Nanobody design against a stress-response A/B barrel protein

The target is the stress-response A/B barrel domain-containing protein of Leifsonia xyli subsp. xyli.

Target sequence, possibly a single domain of the protein: MTIRHVVMLKLATEDPSERAEQVARIKAGIESLPAVVPEILSFEVGINALFSGENHDVVLIGDFADAEALQRYVDAPAHREIAGYIRTVVRGRSAVDFEL

Starting nanobody, numbered sequentially rather than by an antibody scheme: QVQLVESGGGSVQAGGSLRLSCAASGNTSSLKKMGWFRQGPGKEREGVASISLRFGVTYYTDSVKGRFTISQDNAKNTIYLQMNSLKPEDTAMYFCAGFDSIYGDPDLPEDADYWGRGTQVTVSS

A model of the two together, with the target as the first chain:
């Protein structure tokens, strides 16, 4: 069963300029992954447009053929590289993985 | 609390094989992934291989691909590392590591939640 992987990130920074730069870097890094991680069936990145401070700052939505494919994505070197950066700039992460 | 115990280390000539084992005990239901790191003389600890325990998804560092195979026996809470075609540069202390998160990075020692004491592997030319 196809798995939809949804992740929402809350950045640690309180500075709007720094937040915008970090969100852009996260988006660019995530959008580069489908070219090198074949397990990704589709990927979408959304940047929070409303209620900054209350809402999370970015959302990632990806589809994977199954849970094993999602695990391979999690462990892929290209993903681990951007995840390493994300870890340095976020204070909160929420995720839901569900079957389509 | 999880305890990890490695075994199977030893000395072998280049081109030889060894099989490492790591048995997990304690509250093993928390483990999501297990793997192997190694540390050579004067070097930093580096990832070697990992396996996700539920799905059997494996990862290998580039220098061991095609030579090393990680596997598991869930009934025994044990993982194995079959090391073939060993080279002198594989000489290192090999450590078993356990991860409570599916997101644990098998190349980052700081992501491991549990460590074994290590078993020495020495490959002579």
């Amino acid at each position: 069963m196809t798995i939809r992987h949804v992740v929402m990130l809350k950045l640690a920074t309180e500075d709007p300029s720094e937040r915008a730069e970090q969100v852009a870097r996260i988006k660019a890094g995530i959008e580069s992954l489908p070219a090198v991680v074949p397990e990704i069936l589709s990927f979408e990145v959304g940047i929070n447009a409303l209620f900054s401070g209350e809402n999370h700052d970015v959302v990632l939505i990806g589809d994977f053929a199954d849970a094993e494919a999602l695990q391979r994505y999690v462990d892929a070197p290209a993903h681990r590289e951007i995840a390493g950066y994300i870890r340095t700039v976020v204070r909160g992460r929420s995720a839901v993985d569900f079957e389509l | 609390q999880v305890q990890l115990v490695e075994s199977g280390g030893g000395s072998v000539q280049a081109g030889g094989s060894l099989r490492l084992s790591c048995a997990a005990s304690g509250n093993t239901s928390s483990l999501k992934k297990m793997g192997w790191f190694r540390q050579g003389p004067g070097k930093e600890r580096e990832g070697v291989a990992s396996i996700s325990l539920r799905f059997g998804v494996t990862y290998y560092t580039d220098s061991v691909k095609g030579r090393f195979t990680i596997s598991q026996d869930n009934a025994k809470n044990t993982i194995y590392l079959q090391m073939n075609s060993l080279k002198p540069e594989d000489t290192a202390m090999y450590f078993c590591a356990g991860f409570d998160s599916i997101y644990g990075d098998p190349d980052l020692p700081e992501d491991a939640d549990y460590w074994g004491r290590g078993t020495q592997v020495t490959v002579s030319s």

Every structure and every verdict on binding here comes from computation, not from experiment.

The first round tries Y103N+D107K, which is predicted to destabilize the complex. In the starting nanobody's CDR3, Y103 rests against target V74 and R93 and hydrogen-bonds to R93, while D107 forms a salt bridge with target R80. The variant cannot be placed reliably. Losing the ring and putting a positive charge near an arginine could each be responsible.

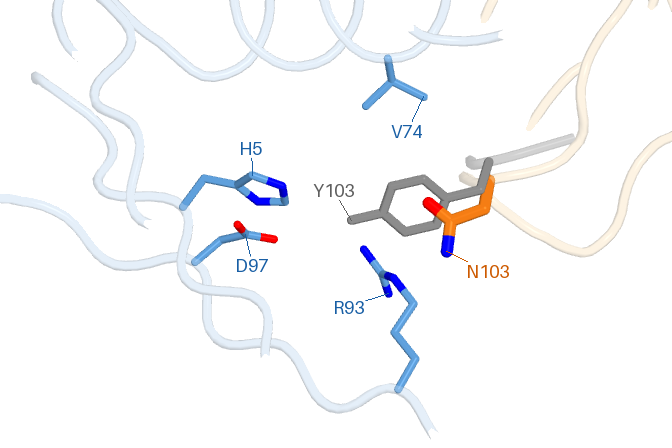
Y103N is laid onto the earlier pose near target H5, V74, R93 and D97, with the old side chain gray, the new one orange and target residues blue. In every panel, a dashed line is a polar contact in that particular model; the discussion ignores those that don't recur across predictions.

With P106D, also in CDR3, the nanobody is predicted to bind more weakly. The proline lies against target R80. Although aspartate could in principle pair with that arginine, no dependable pose emerges, so the proline's contact surface or its stiffening of the loop may matter more than extra charge.

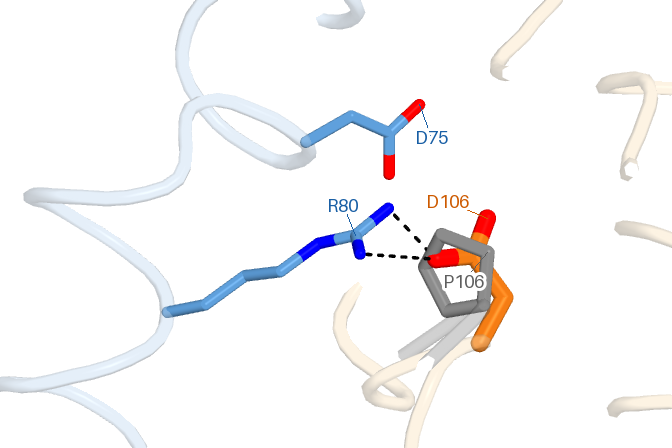
P106D is shown with target D75 and R80.

Next comes D105T+D107E, which is less likely to bind, by the model. Both CDR3 aspartates form salt bridges with target R80, and D105 also nestles against it. Threonine removes a charge, and glutamate holds its own farther from the backbone. The variant's position is uncertain, and the effects of the swaps cannot be separated.

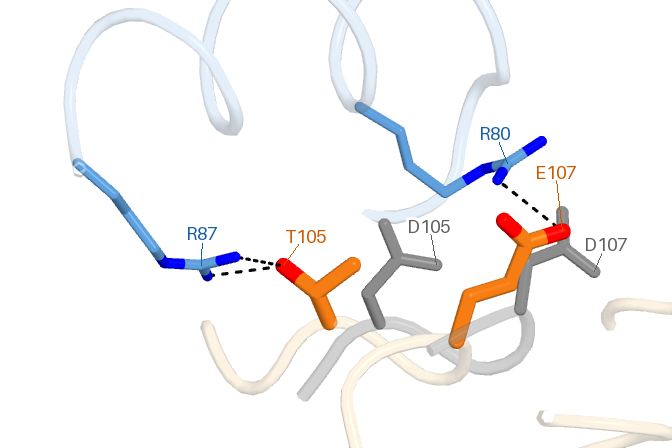
D105T+D107E is shown with target R80 and R87.

Y103F+D107T is predicted to weaken binding. Phenylalanine keeps the ring that meets target V74 and R93 but lacks tyrosine's hydrogen-bonding hydroxyl, and threonine cannot make a salt bridge with target R80. The model finds no convincing arrangement, and either loss could contribute.

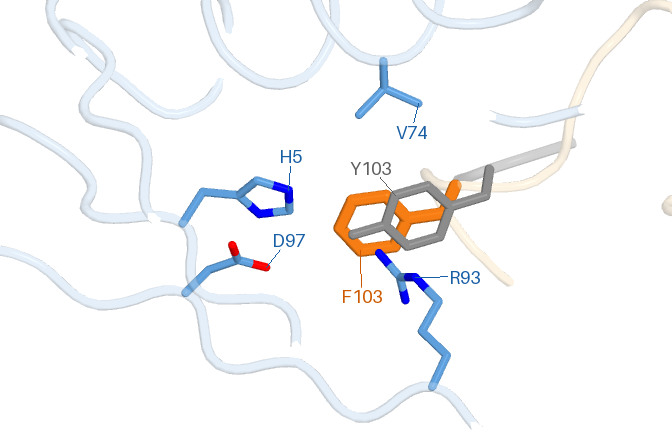
Y103F is shown with target H5, V74, R93 and D97.

The following round pairs a CDR2 swap with one in CDR3, Y59K+D107Q, and is predicted to destabilize the complex. Nanobody Y59 leans on target R80, the salt-bridge partner of D107. Adding a positive charge while removing a negative one plausibly makes this region less welcoming to the arginine, though there is no reliable pose to check. The starting nanobody is still the working design.

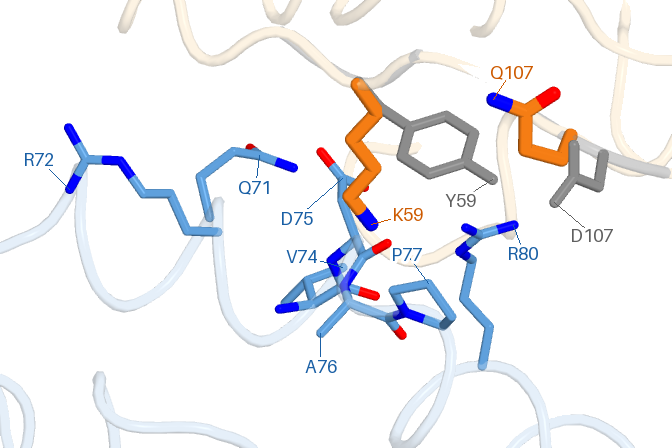
Y59K+D107Q is laid onto the earlier pose beside target Q71, R72, V74, D75, A76, P77 and R80.

V57I, in CDR2, is predicted to stabilize the complex. Isoleucine touches the same target helix residues as valine, Q71 and R72, while nanobody S52 loses its contact with Q71. The extra methylene may fill the space against the helix better, although the contacts alone do not explain the gain. V57I enters the working design.

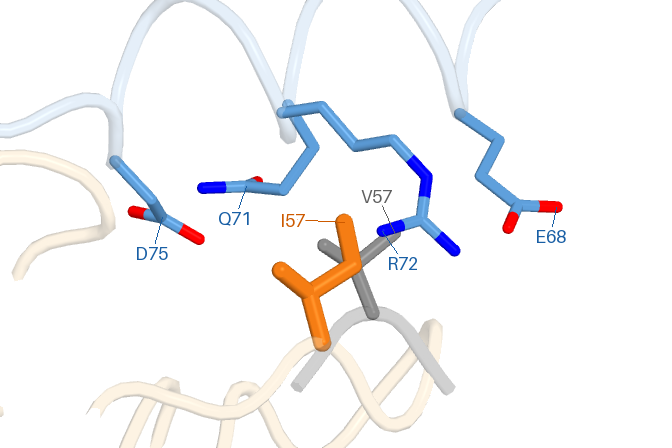
V57I is shown with target E68, Q71, R72 and D75.

Nearby, F55Y makes the nanobody far less likely to bind, by the model. The phenylalanine lies across target A67, E68 and Q71, and with tyrosine the complex has no well-defined pose. The only addition is a hydroxyl, which suggests that this spot lacks either the room or a hydrogen-bond partner for it. F55 stays.

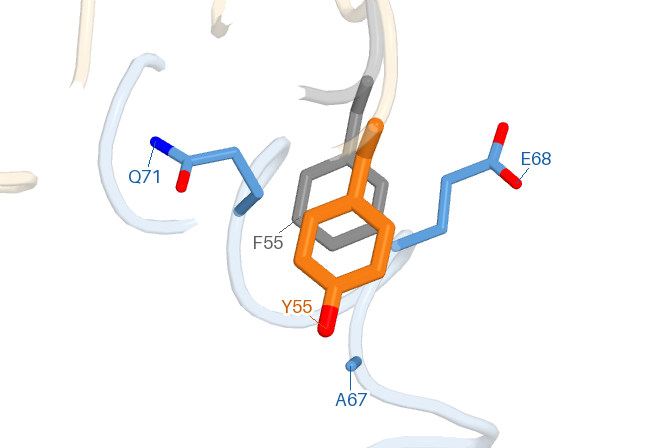
F55Y is shown with target A67, E68 and Q71.

Y59R is predicted to bind more weakly than the working design. Where tyrosine rests on target R80, arginine hydrogen-bonds to the backbone of target D75 but brings its positive charge close to R80. Nanobody P106 also loses touch with R80. Repulsion probably outweighs the new bond, in keeping with the earlier lysine variant, and the swap is dropped.

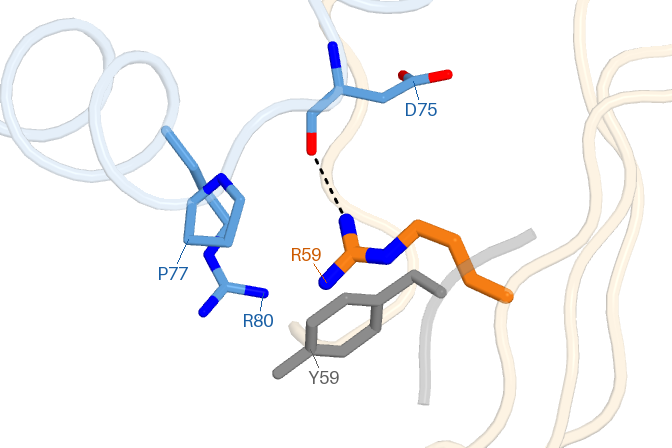
Y59R is shown with target D75, P77 and R80.

The CDR3 pair L108Y+A112V leaves predicted binding about unchanged. Neither original residue makes lasting contact with the target. The tyrosine reaches target R87, while the valine still has no steady partner. The added contact brings no net benefit in this setting, and neither swap is kept.

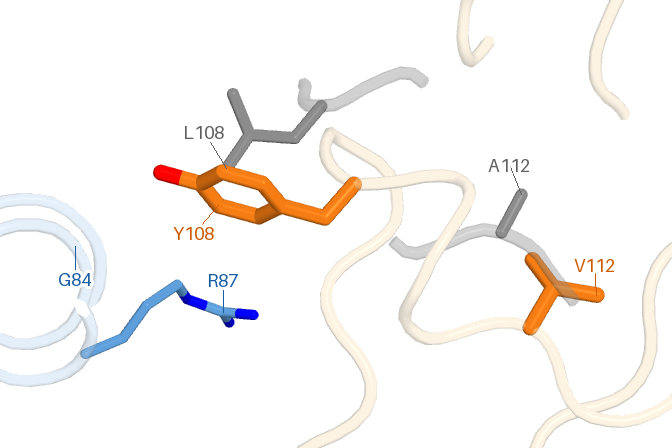
L108Y+A112V is shown with target G84 and R87.

For Y103W, the prediction is a less stable complex. Tyrosine's fit against target V74 and R93, with its hydrogen bond to R93, gives way to an uncertain pose. Tryptophan is aromatic too, but its greater bulk and differently placed polar group may not suit the site.

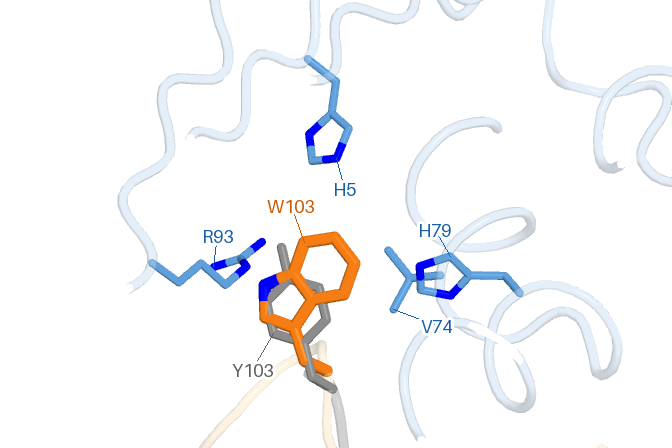
Y103W is shown with target H5, V74, H79 and R93.

Y103T is predicted to bind much more weakly. Threonine has a hydroxyl, but is probably too short to reach target R93 or cover V74, and the model again cannot settle on a placement. Taken together, the variants at 103 suggest a need for tyrosine's particular size and polarity, so Y103 remains.

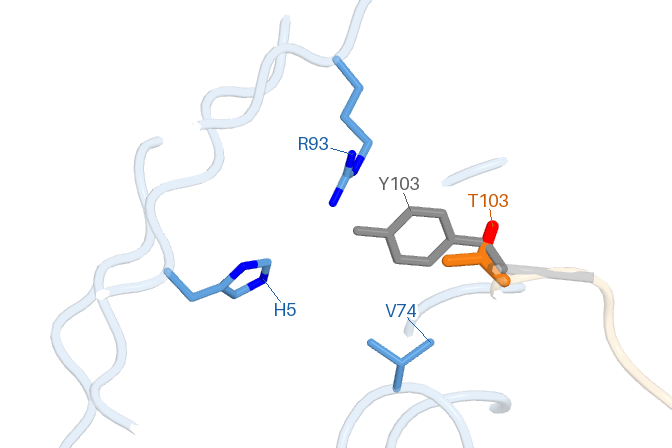
Y103T is laid onto the earlier pose near target H5, V74 and R93.

On its own, D107Q has no clear effect on predicted stability. The salt bridge with target R80 dwindles to a glancing contact, nanobody Y59 comes off R80, and nanobody K33 ends up near that arginine's like charge. The contacts do not explain why this costs so little. The result does suggest that lysine was the main liability in Y59K+D107Q. The working design keeps D107.

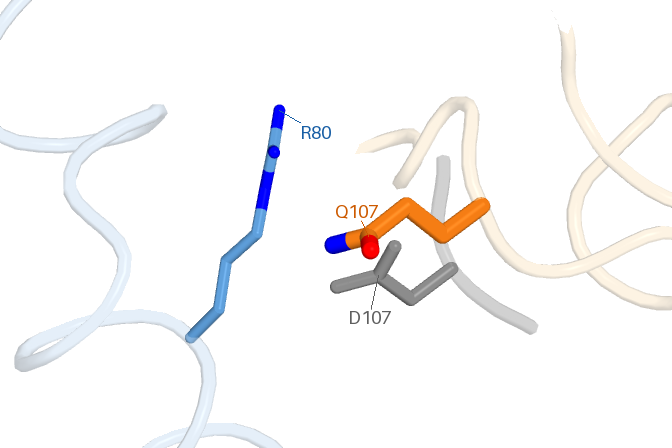
D107Q is shown with target R80.

In CDR1, K33N is predicted to destabilize the complex severely. The lysine forms a salt bridge with target D75, which the shorter, neutral asparagine cannot reproduce, and no trustworthy pose remains. This charge pair appears to anchor the nanobody, and K33 is retained.

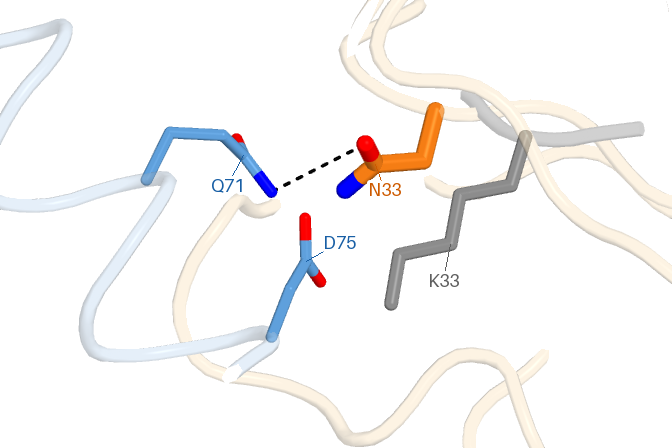
K33N is shown with target Q71 and D75.

With Y59I+A112V, the nanobody is predicted to bind more tightly. Isoleucine settles against target D75, whereas tyrosine lay against R80, and position 112 remains without steady contact. A compact, uncharged side chain at 59 may fit the helix while avoiding the repulsion inferred for lysine and arginine, but this round cannot divide the credit. Both swaps join the working design.

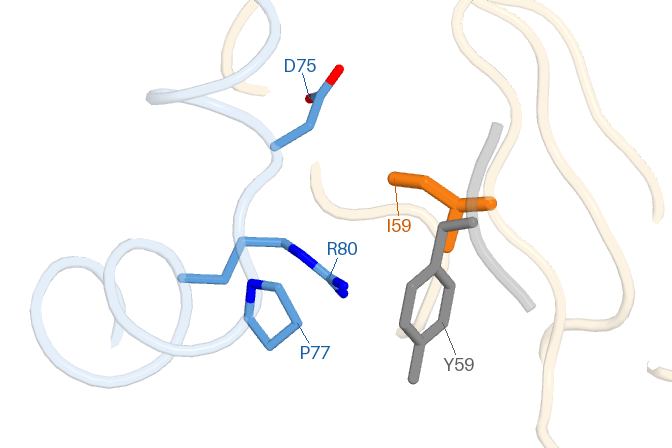
Y59I is shown with target D75, P77 and R80.

L108Y, now tried on this background, is predicted to stabilize the complex greatly. Leucine only grazes target R87, while tyrosine lies against it, and aromatic rings pair well with arginine's flat, charged end. Nanobody I57 also gains contact with target D75, and I59 with R80. The earlier variant carrying Y108 and V112 differs from this one only in having Y59, so the benefit seems to depend on I59, perhaps because it lets the nanobody sit closer. L108Y is carried forward.

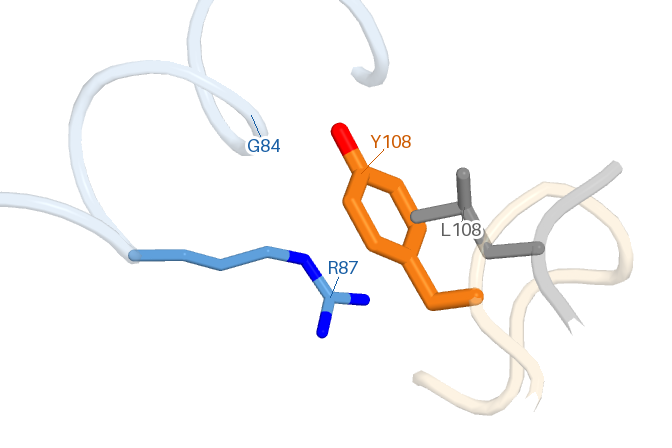
L108Y is shown with target G84 and R87.

I102V, in CDR3, is about as likely to bind as the working design, by the model. Both residues hydrogen-bond to target Q71 through their backbone, which probably explains why trimming the side chain matters little. I102 is left in place.

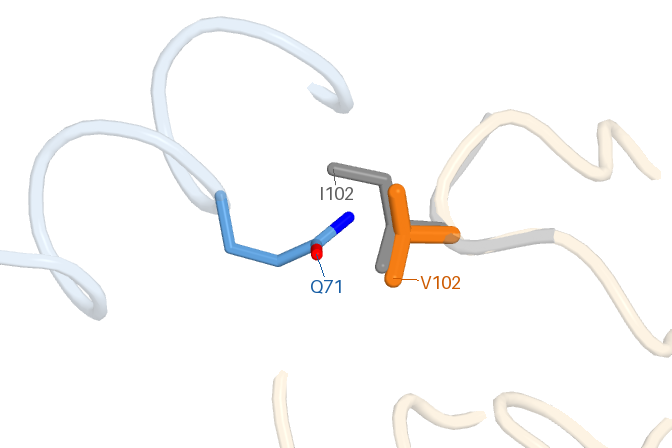
I102V is shown with target Q71.

Y108Q is predicted to bind far more weakly. Glutamine has no lasting contact with the target, so the contact with R87 goes, along with those of nanobody I57 with target D75 and I59 with target R80. This reverses the contact gains of L108Y and supports the idea that the ring helps seat CDR2 as well. Y108 stays.

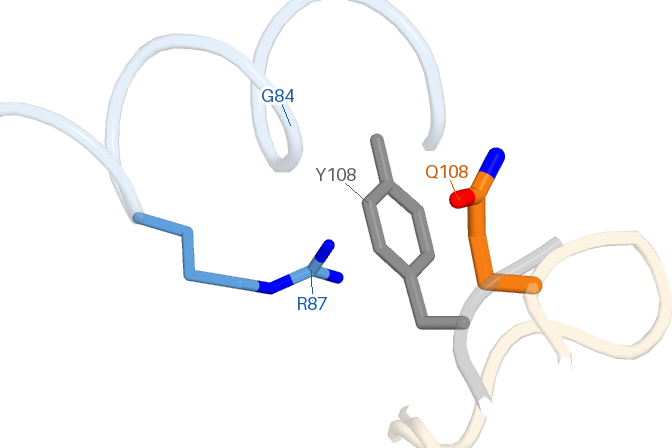
Y108Q is shown with target G84 and R87.

The best design overall carries V57I+Y59I+L108Y+A112V. It is predicted to bind much more tightly than the starting nanobody, and the model is confident of its interface.

Final sequence: QVQLVESGGGSVQAGGSLRLSCAASGNTSSLKKMGWFRQGPGKEREGVASISLRFGITIYTDSVKGRFTISQDNAKNTIYLQMNSLKPEDTAMYFCAGFDSIYGDPDYPEDVDYWGRGTQVTVSS

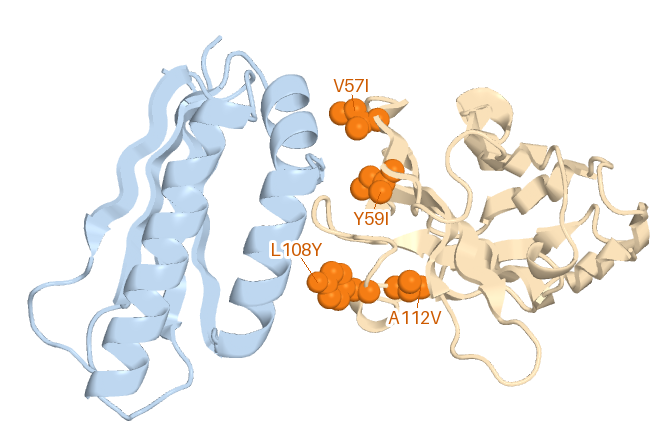
The final complex has the target in pale blue and the nanobody in pale orange, with side chains that differ from the start as orange spheres.

The predictions favor a nanobody that covers the target's helical surface with nonpolar side chains and complements its charges. That means phenylalanine at 55 over target A67, E68 and Q71, isoleucines at 57 and 59 along the stretch from Q71 to R80, and lysine at 33 opposite D75. In CDR3 they favor tyrosine at 103 against target V74 and R93, proline at 106, and tyrosine at 108 against R87, whose benefit appears alongside I59. Nanobody D105 and D107 pair with target R80, and D111 with R87, although D105 and D111 are never tested alone. Position 107 tolerates glutamine, 102 tolerates valine, and V112 has no demonstrated role. The changes to avoid are a positive charge at 59, a hydroxyl on the ring at 55, aspartate at 106, and the loss of K33 or of either CDR3 tyrosine at 103 or 108.